# Side-chain swaps in a nanobody against a thioesterase-like protein

The target is a fluoroacetyl-CoA-specific thioesterase-like domain-containing protein from Pseudonocardiaceae.

Target sequence: MVISTRTITYRVARHDSVRQISLSPEFHQHKPEVMASARLLAVCEWPCMDLLREDLQPHECSLGAWQSLTHQAPVPIGAQLEITAECTLRRGSYSEWQVEVRDEHELVGHAQLGFVTVVQTDVEQRLRTKQPTGR

Starting nanobody, numbered sequentially along the chain: EVQLVESGGGLVQTGDSLRLSCAASGSTFSIFLMAWFRQAPGKQRELVARVYSNGRAKYADFAKVRFTISRDTAKQTVYLQMSSLRPEDTAVYYCAVRRRNDDYWGQGTQVTVSS

Co-folded model of the target and the binder:
Amino acid sequence: MVISTRTITYRVARHDSVRQISLSPEFHQHKPEVMASARLLAVCEWPCMDLLREDLQPHECSLGAWQSLTHQAPVPIGAQLEITAECTLRRGSYSEWQVEVRDEHELVGHAQLGFVTVVQTDVEQRLRTKQPTGR
Amino acid sequence: EVQLVESGGGLVQTGDSLRLSCAASGSTFSIFLMAWFRQAPGKQRELVARVYSNGRAKYADFAKVRFTISRDTAKQTVYLQMSSLRPEDTAVYYCAVRRRNDDYWGQGTQVTVSS
């Protein structure tokens, strides 16, 4: 039995900085210039989505269902990351994943992720029912 | 460029416990997971358990109750604690690691469980 994994690389860009988050002055006034945890999470999803795409039909897409991230080490802008993912469960349209992120020095973080496969037009239809009332 | 050395196999009786060990050496920094597989005579090699760098483990259904996998990251060593052994657990047990996109295998250690 072969354990299937996907490894990708990513260079941290300035737009990944926690200081680029506009939601609170705490982000841009009181934090060092490090990669934001929200961006680290997105990078963890990337290899999972790549593997899922190999099995998706043209009108299907994958969406995150739940995420558990541990961000263990700071990452500077310009750092080279390696992200390795394994699918640990597939059950119908649902899948679970284990992900690790390393820079050249250490384990930066790890994640467990749940994904669901959906028909893209079904999601678009549901979103239309949520459109704000224009005035 | 990863070398694996298993130990701890042998002949035991039904109901006994046994602890397998596997030490990894060489280029061990990016090891994603360490695992135990087994192969009984005439059967396909099957996953027993795997463990990630953070200590999280996943088990085959047959192993979940009676076997415990663990990892010592400082020693780059994986263990398989097997308890309540049965004759159907008789197999060659293989240590394996996934480093980046590459798999490395040990030579195997025989476990024989007599009635």

Every structure and binding outcome here comes from prediction, and none from measurement.

## L33V

L33, in the nanobody's CDR1, rests against target I3. With valine in its place, the design is predicted to bind worse, and the starting sequence remains the parent. The model finds no reliable binding position for the mutant. Valine is still hydrophobic but is shorter than leucine, so it may fail to reach I3.

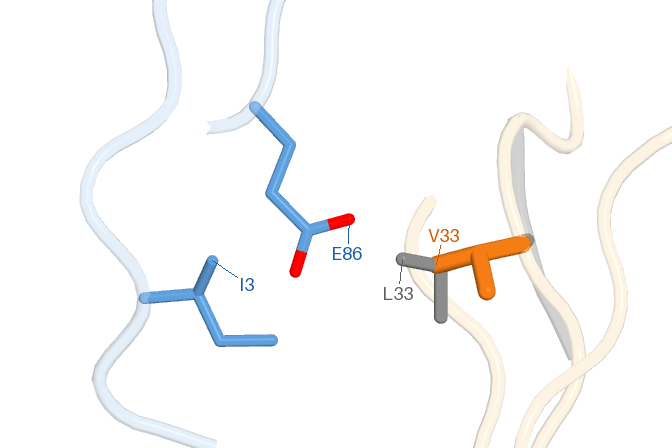
The L33V swap near target I3 and E86, with the old side chain in gray, the new one in orange and target residues in blue. The close-ups each come from a single predicted structure, whose polar contacts are dashed; the text goes by what most predictions agree on, which may be fewer bonds.

## K58R

K58 in CDR2 lies against target T88, and the swap to arginine preserves its positive charge. The prediction is essentially unchanged, so the parent keeps lysine. R58 only grazes T88, while framework L47 picks up a contact with target I3. Neither basic residue forms a salt bridge here, which may explain why the choice matters little.

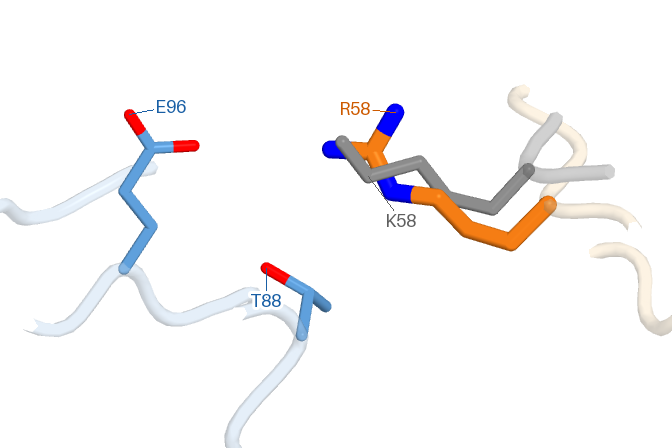
The K58R swap beside target T88 and E96.

## R98G

R98 in CDR3 hydrogen-bonds to the backbone of target I3 and to T5, against which it also packs. Glycine removes the side chain altogether. This mutant comes out behind in the prediction and is set aside. It cannot be placed on the target with confidence, but a plausible cause is the loss of the hold on I3 and T5, perhaps with added flexibility in the loop.

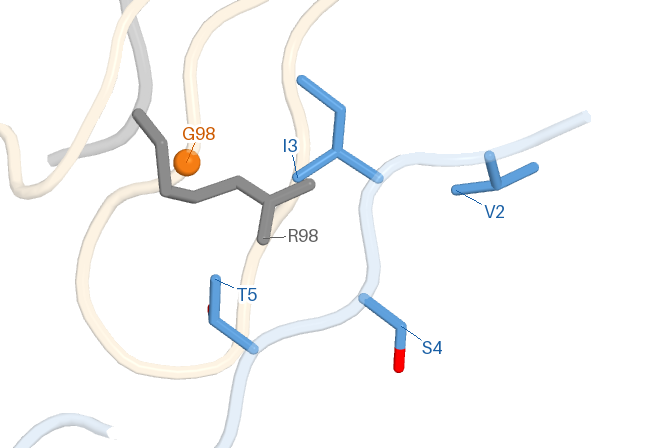
The R98G swap alongside target V2, I3, S4 and T5.

## I31R

I31 in CDR1 makes only glancing contact with target E100 and R102. Swapping it for arginine is expected to reduce affinity, and isoleucine stays. No dependable model of the complex emerges. Although arginine could in principle pair with E100, it would also bring bulk and positive charge close to R102, and that cost may dominate.

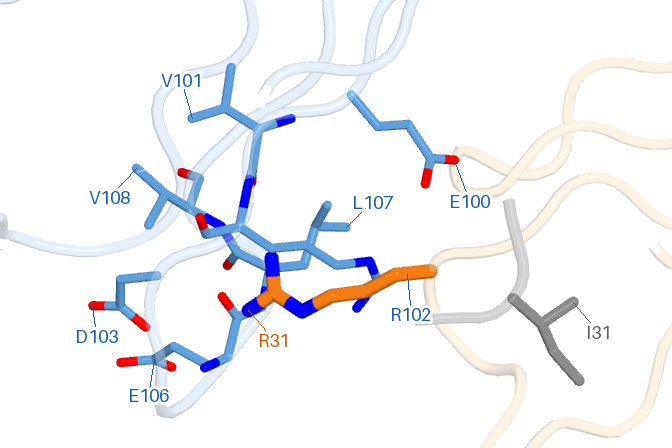
The I31R mutant laid onto the parent's pose, near target E100, R102, D103 and E106.

## S53W

S53 in CDR2 hydrogen-bonds to target E100 and R102, and its backbone also bonds to E100. The tryptophan mutant is less likely to bind, by the model, and is not carried forward. Its position on the target is uncertain. Serine's small hydroxyl probably fits between these charged residues in a way that a large indole ring cannot.

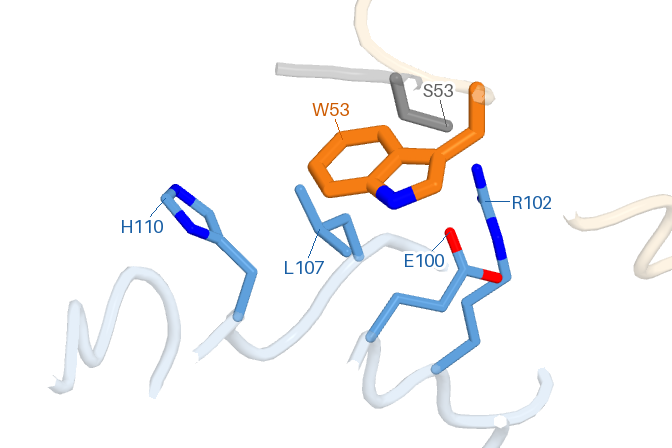
The S53W swap among target E100, R102, L107 and H110.

## N101D

N101 in CDR3 brushes target T5 and T7. Aspartate has nearly the same shape but carries a negative charge. The modelled interface improves, and this mutant becomes the parent.

D101 hydrogen-bonds to both threonines, likely because a carboxylate accepts hydrogen bonds from hydroxyl groups more strongly than an amide does. CDR1 also gains packing, with F29 meeting target R102 and F32 meeting target Q98.

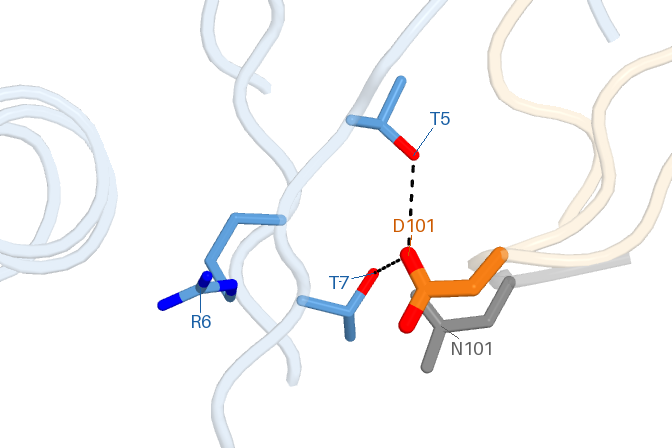
The N101D swap next to target T5, R6 and T7.

## R98N

Asparagine now replaces R98, the CDR3 residue that bonds to target T5 and the backbone of I3. The mutant is predicted to bind better, and N98 joins D101 in the parent.

N98 preserves those hydrogen bonds and packs against both I3 and T5. Nanobody D101 gains packing with T5 and a bond to the backbone of target R6. Less favorably, nanobody Y52 loses its packing against target E86, and framework R71 approaches the like-charged target R102. Read alongside the glycine mutant, this suggests that position 98 needs a hydrogen-bonding side chain, and that a compact, neutral one lets CDR3 settle more closely.

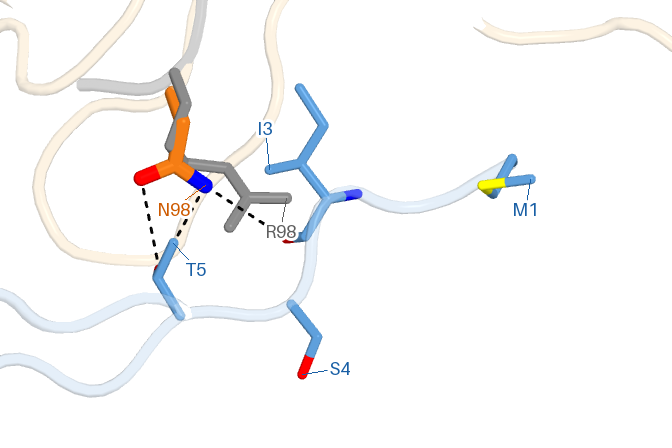
The R98N swap alongside target M1, I3, S4 and T5.

## N54L

N54 in CDR2 touches target H110 and hydrogen-bonds to it. Leucine is of similar size but nonpolar. The swap is expected to enhance affinity and is carried forward.

L54 gives up the hydrogen bond and packs against both H110 and target L107, while nanobody D101 loses its packing against target T5. The likely lesson is that covering a hydrophobic patch can be worth more than a surface hydrogen bond, for which water competes.

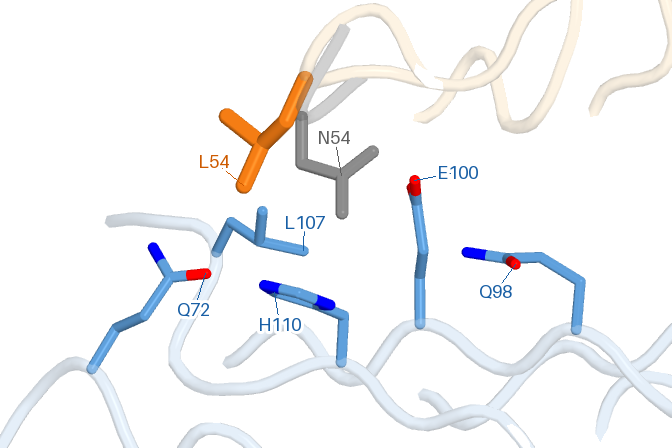
The N54L swap near target Q98, E100, L107 and H110.

## R100E

R100 in CDR3 forms a salt bridge with target E82, and glutamate reverses its charge. The modelled interface deteriorates sharply, so the parent retains arginine. The mutant has no convincing docked arrangement. Most likely, setting one carboxylate opposite another turns an attraction into a repulsion.

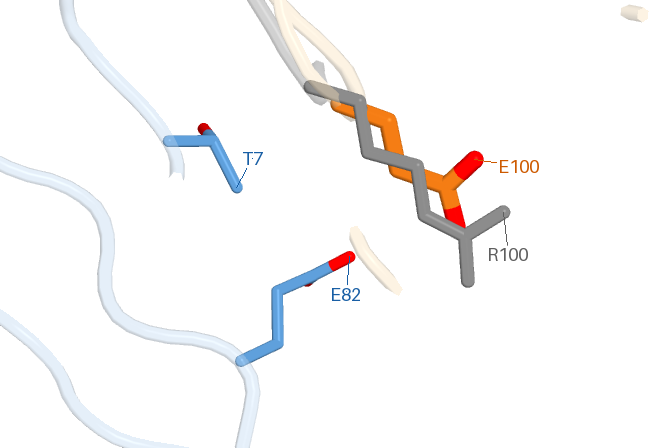
The R100E swap beside target T7 and E82.

## F32I

F32 in CDR1 spreads across target T5, T84, A85, E86, Q98 and E100. Isoleucine keeps the position hydrophobic but is branched and smaller. The mutant falls far behind in the prediction and is dropped. The model cannot settle on how it would bind. Hydrophobicity alone appears insufficient, perhaps because only a broad ring covers this much of the target's strands.

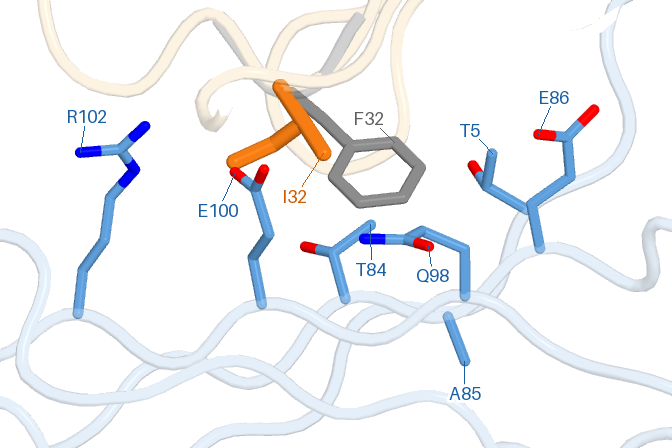
The F32I mutant laid onto the parent's pose, among target T5, T84, A85, E86, Q98 and E100.

## F32Y

Tyrosine keeps the ring that F32 lays across those strands and adds a hydroxyl at its tip. This mutant is predicted to bind much worse, and phenylalanine stays.

Y32 still meets target T5, T84, E86 and E100, and it hydrogen-bonds to E86, but it no longer packs against A85 or Q98. Nanobody F29, F37 and R50 lose packing with target R102, M1 and E86, respectively, while F37 and nanobody D103 find new contacts at the target's N-terminus. The hydroxyl may displace the ring from a snug site, at a cost the new bond does not repay.

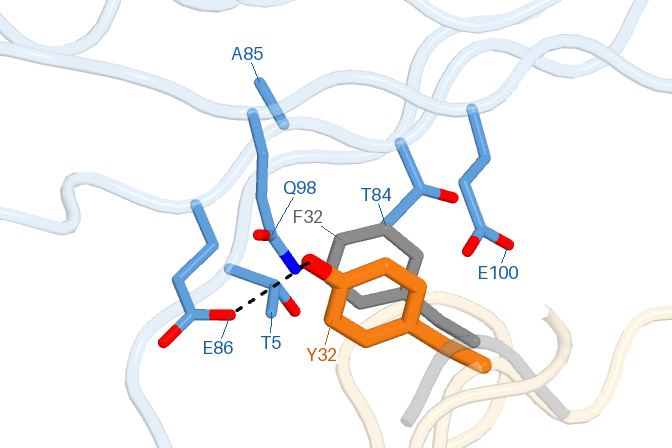
The F32Y swap among target T5, T84, A85, E86, Q98 and E100.

## F32N

Asparagine puts a small polar amide in place of the F32 ring, whose target neighbors include the polar T5, T84, E86 and Q98. By the model, the mutant is far less likely to bind, and the parent is unchanged. No trustworthy complex is obtained. Taken together, the swaps at this position suggest a site that selects for the size and flat, nonpolar shape of phenylalanine, despite the polar residues lining it.

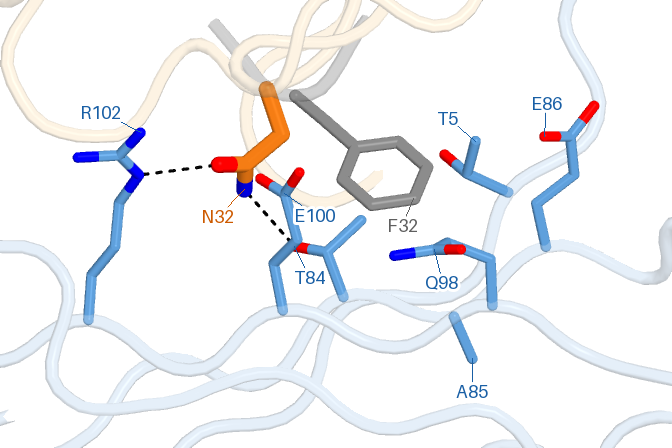
The F32N swap near target T5, T84, E86, Q98 and E100.

## D103Q

In the parent, D103 of the nanobody's CDR3 lies against target V2 and I3 and hydrogen-bonds to the I3 backbone. Glutamine is longer and uncharged. The mutant comes out ahead in the prediction and becomes the parent.

Q103 retains the V2 contact and the backbone bond, though not the packing against I3. Elsewhere, nanobody F32 reaches target V99, R50 shifts its packing from target E86 to I3, and the R100 backbone bonds to target T5. Nanobody D101 gives up its bonds to T5 and the R6 backbone. A neutral amide may suit the hydrophobic N-terminus better than a carboxylate, although such scattered changes leave the source of the gain uncertain.

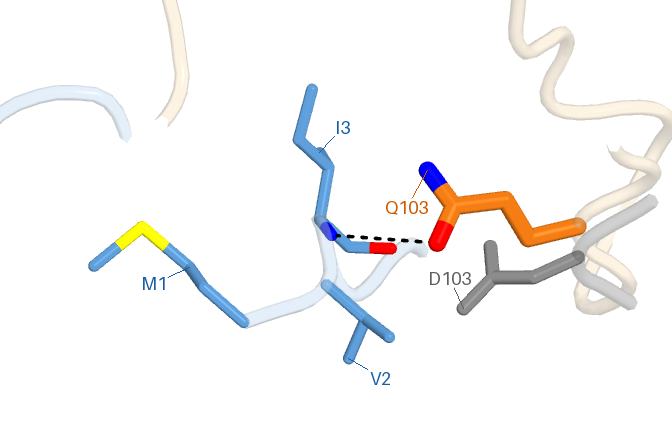
The D103Q swap beside target M1, V2 and I3.

## R100S

Nanobody R100 now packs against target T7 and E82, forms its salt bridge with E82 and bonds through its backbone to T5. Swapping it for serine is expected to reduce affinity, so arginine is kept.

S100 holds on to T5 and T7 but makes an ordinary hydrogen bond to E82 in place of the salt bridge. Nanobody D101 regains its bonds to T5 and the R6 backbone, while Q103 loses its bond to target I3. The trend points to charge pairing with E82: positive fares best, neutral worse, and negative, on an earlier parent, far worse.

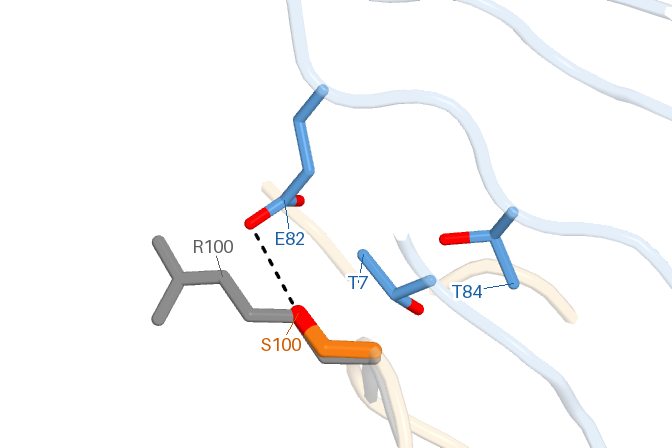
The R100S swap near target T7, E82 and T84.

## D101E

Nanobody D101 sits against target R6 and T7, bonding to both the side chain and the backbone of T7. Glutamate extends the same charge by one carbon. Mutant and parent come out about level in the prediction, and aspartate stays.

E101 forms a salt bridge with R6 and keeps the T7 backbone bond, but loses the bond to the T7 side chain. Nanobody F29 also loses contact with target E104. The gains and losses appear to cancel.

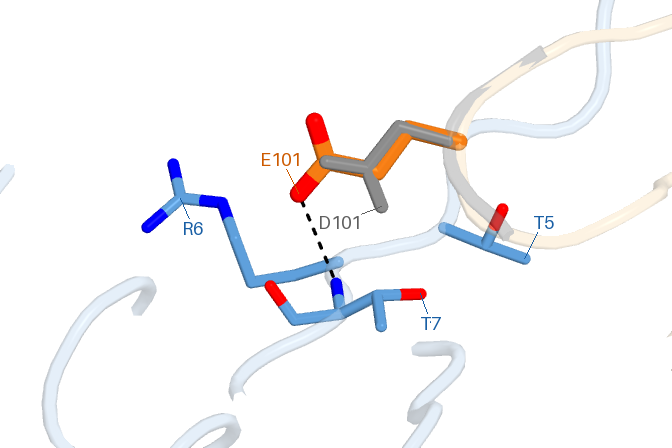
The D101E swap next to target T5, R6 and T7.

## R56Q

R56 in CDR2 leans on target Q112 and hydrogen-bonds to it. With glutamine there, predicted binding is much the same, and the parent stands. Q56 hydrogen-bonds to target Q98, H110 and Q112 but lacks arginine's packing. The charge seems dispensable, and the added bonds may do little more than replace bonds to water.

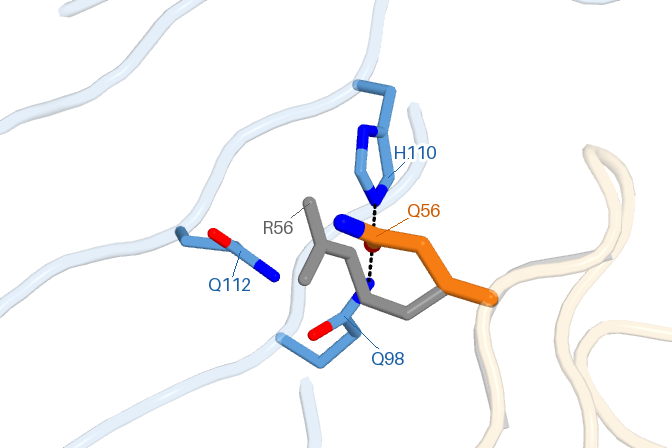
The R56Q swap beside target Q98, H110 and Q112.

## The design with N54L, R98N, N101D and D103Q

The best design overall carries N54L in CDR2 and R98N, N101D and D103Q in CDR3. It is predicted to bind far better than the starting nanobody, and its interface is modelled with confidence.

Final sequence: EVQLVESGGGLVQTGDSLRLSCAASGSTFSIFLMAWFRQAPGKQRELVARVYSLGRAKYADFAKVRFTISRDTAKQTVYLQMSSLRPEDTAVYYCAVNRRDDQYWGQGTQVTVSS

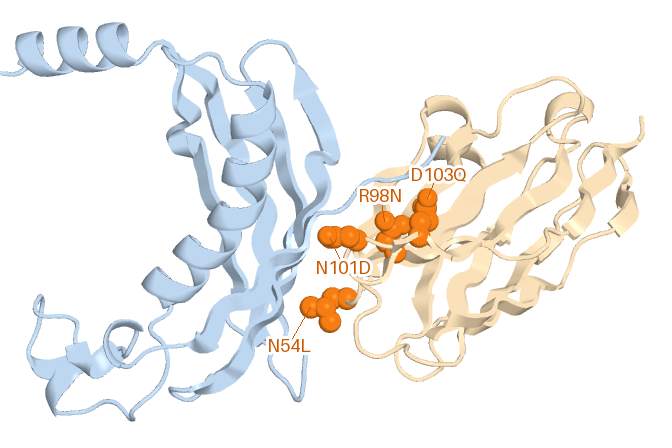
The whole final complex, with the target in pale blue, the nanobody in pale orange and the side chains that differ from the start as orange spheres.

## What this target wants from a binder

The predictions favor phenylalanine at nanobody position 32, spread over the target's strands, and arginine at 100, paired with target E82. Along the target's N-terminal stretch, they favor neutral amides at nanobody positions 98 and 103 that bond to the I3 backbone, leucine at 33 against I3, and either acidic residue at 101 beside R6 and T7. In CDR2, they favor a small hydroxyl at 53 for target E100 and R102, and leucine at 54 for target L107 and H110. Positions 56 and 58 tolerate the polar alternatives tried.

The swaps to avoid, by the model, are above all those that alter the ring at 32 or reverse the charge at 100. Neutralizing 100, shortening 33, stripping the side chain from 98, and placing arginine at 31 or tryptophan at 53 are also disfavored. An added hydrogen bond is no assurance of better predicted binding, especially where it comes at the expense of packing.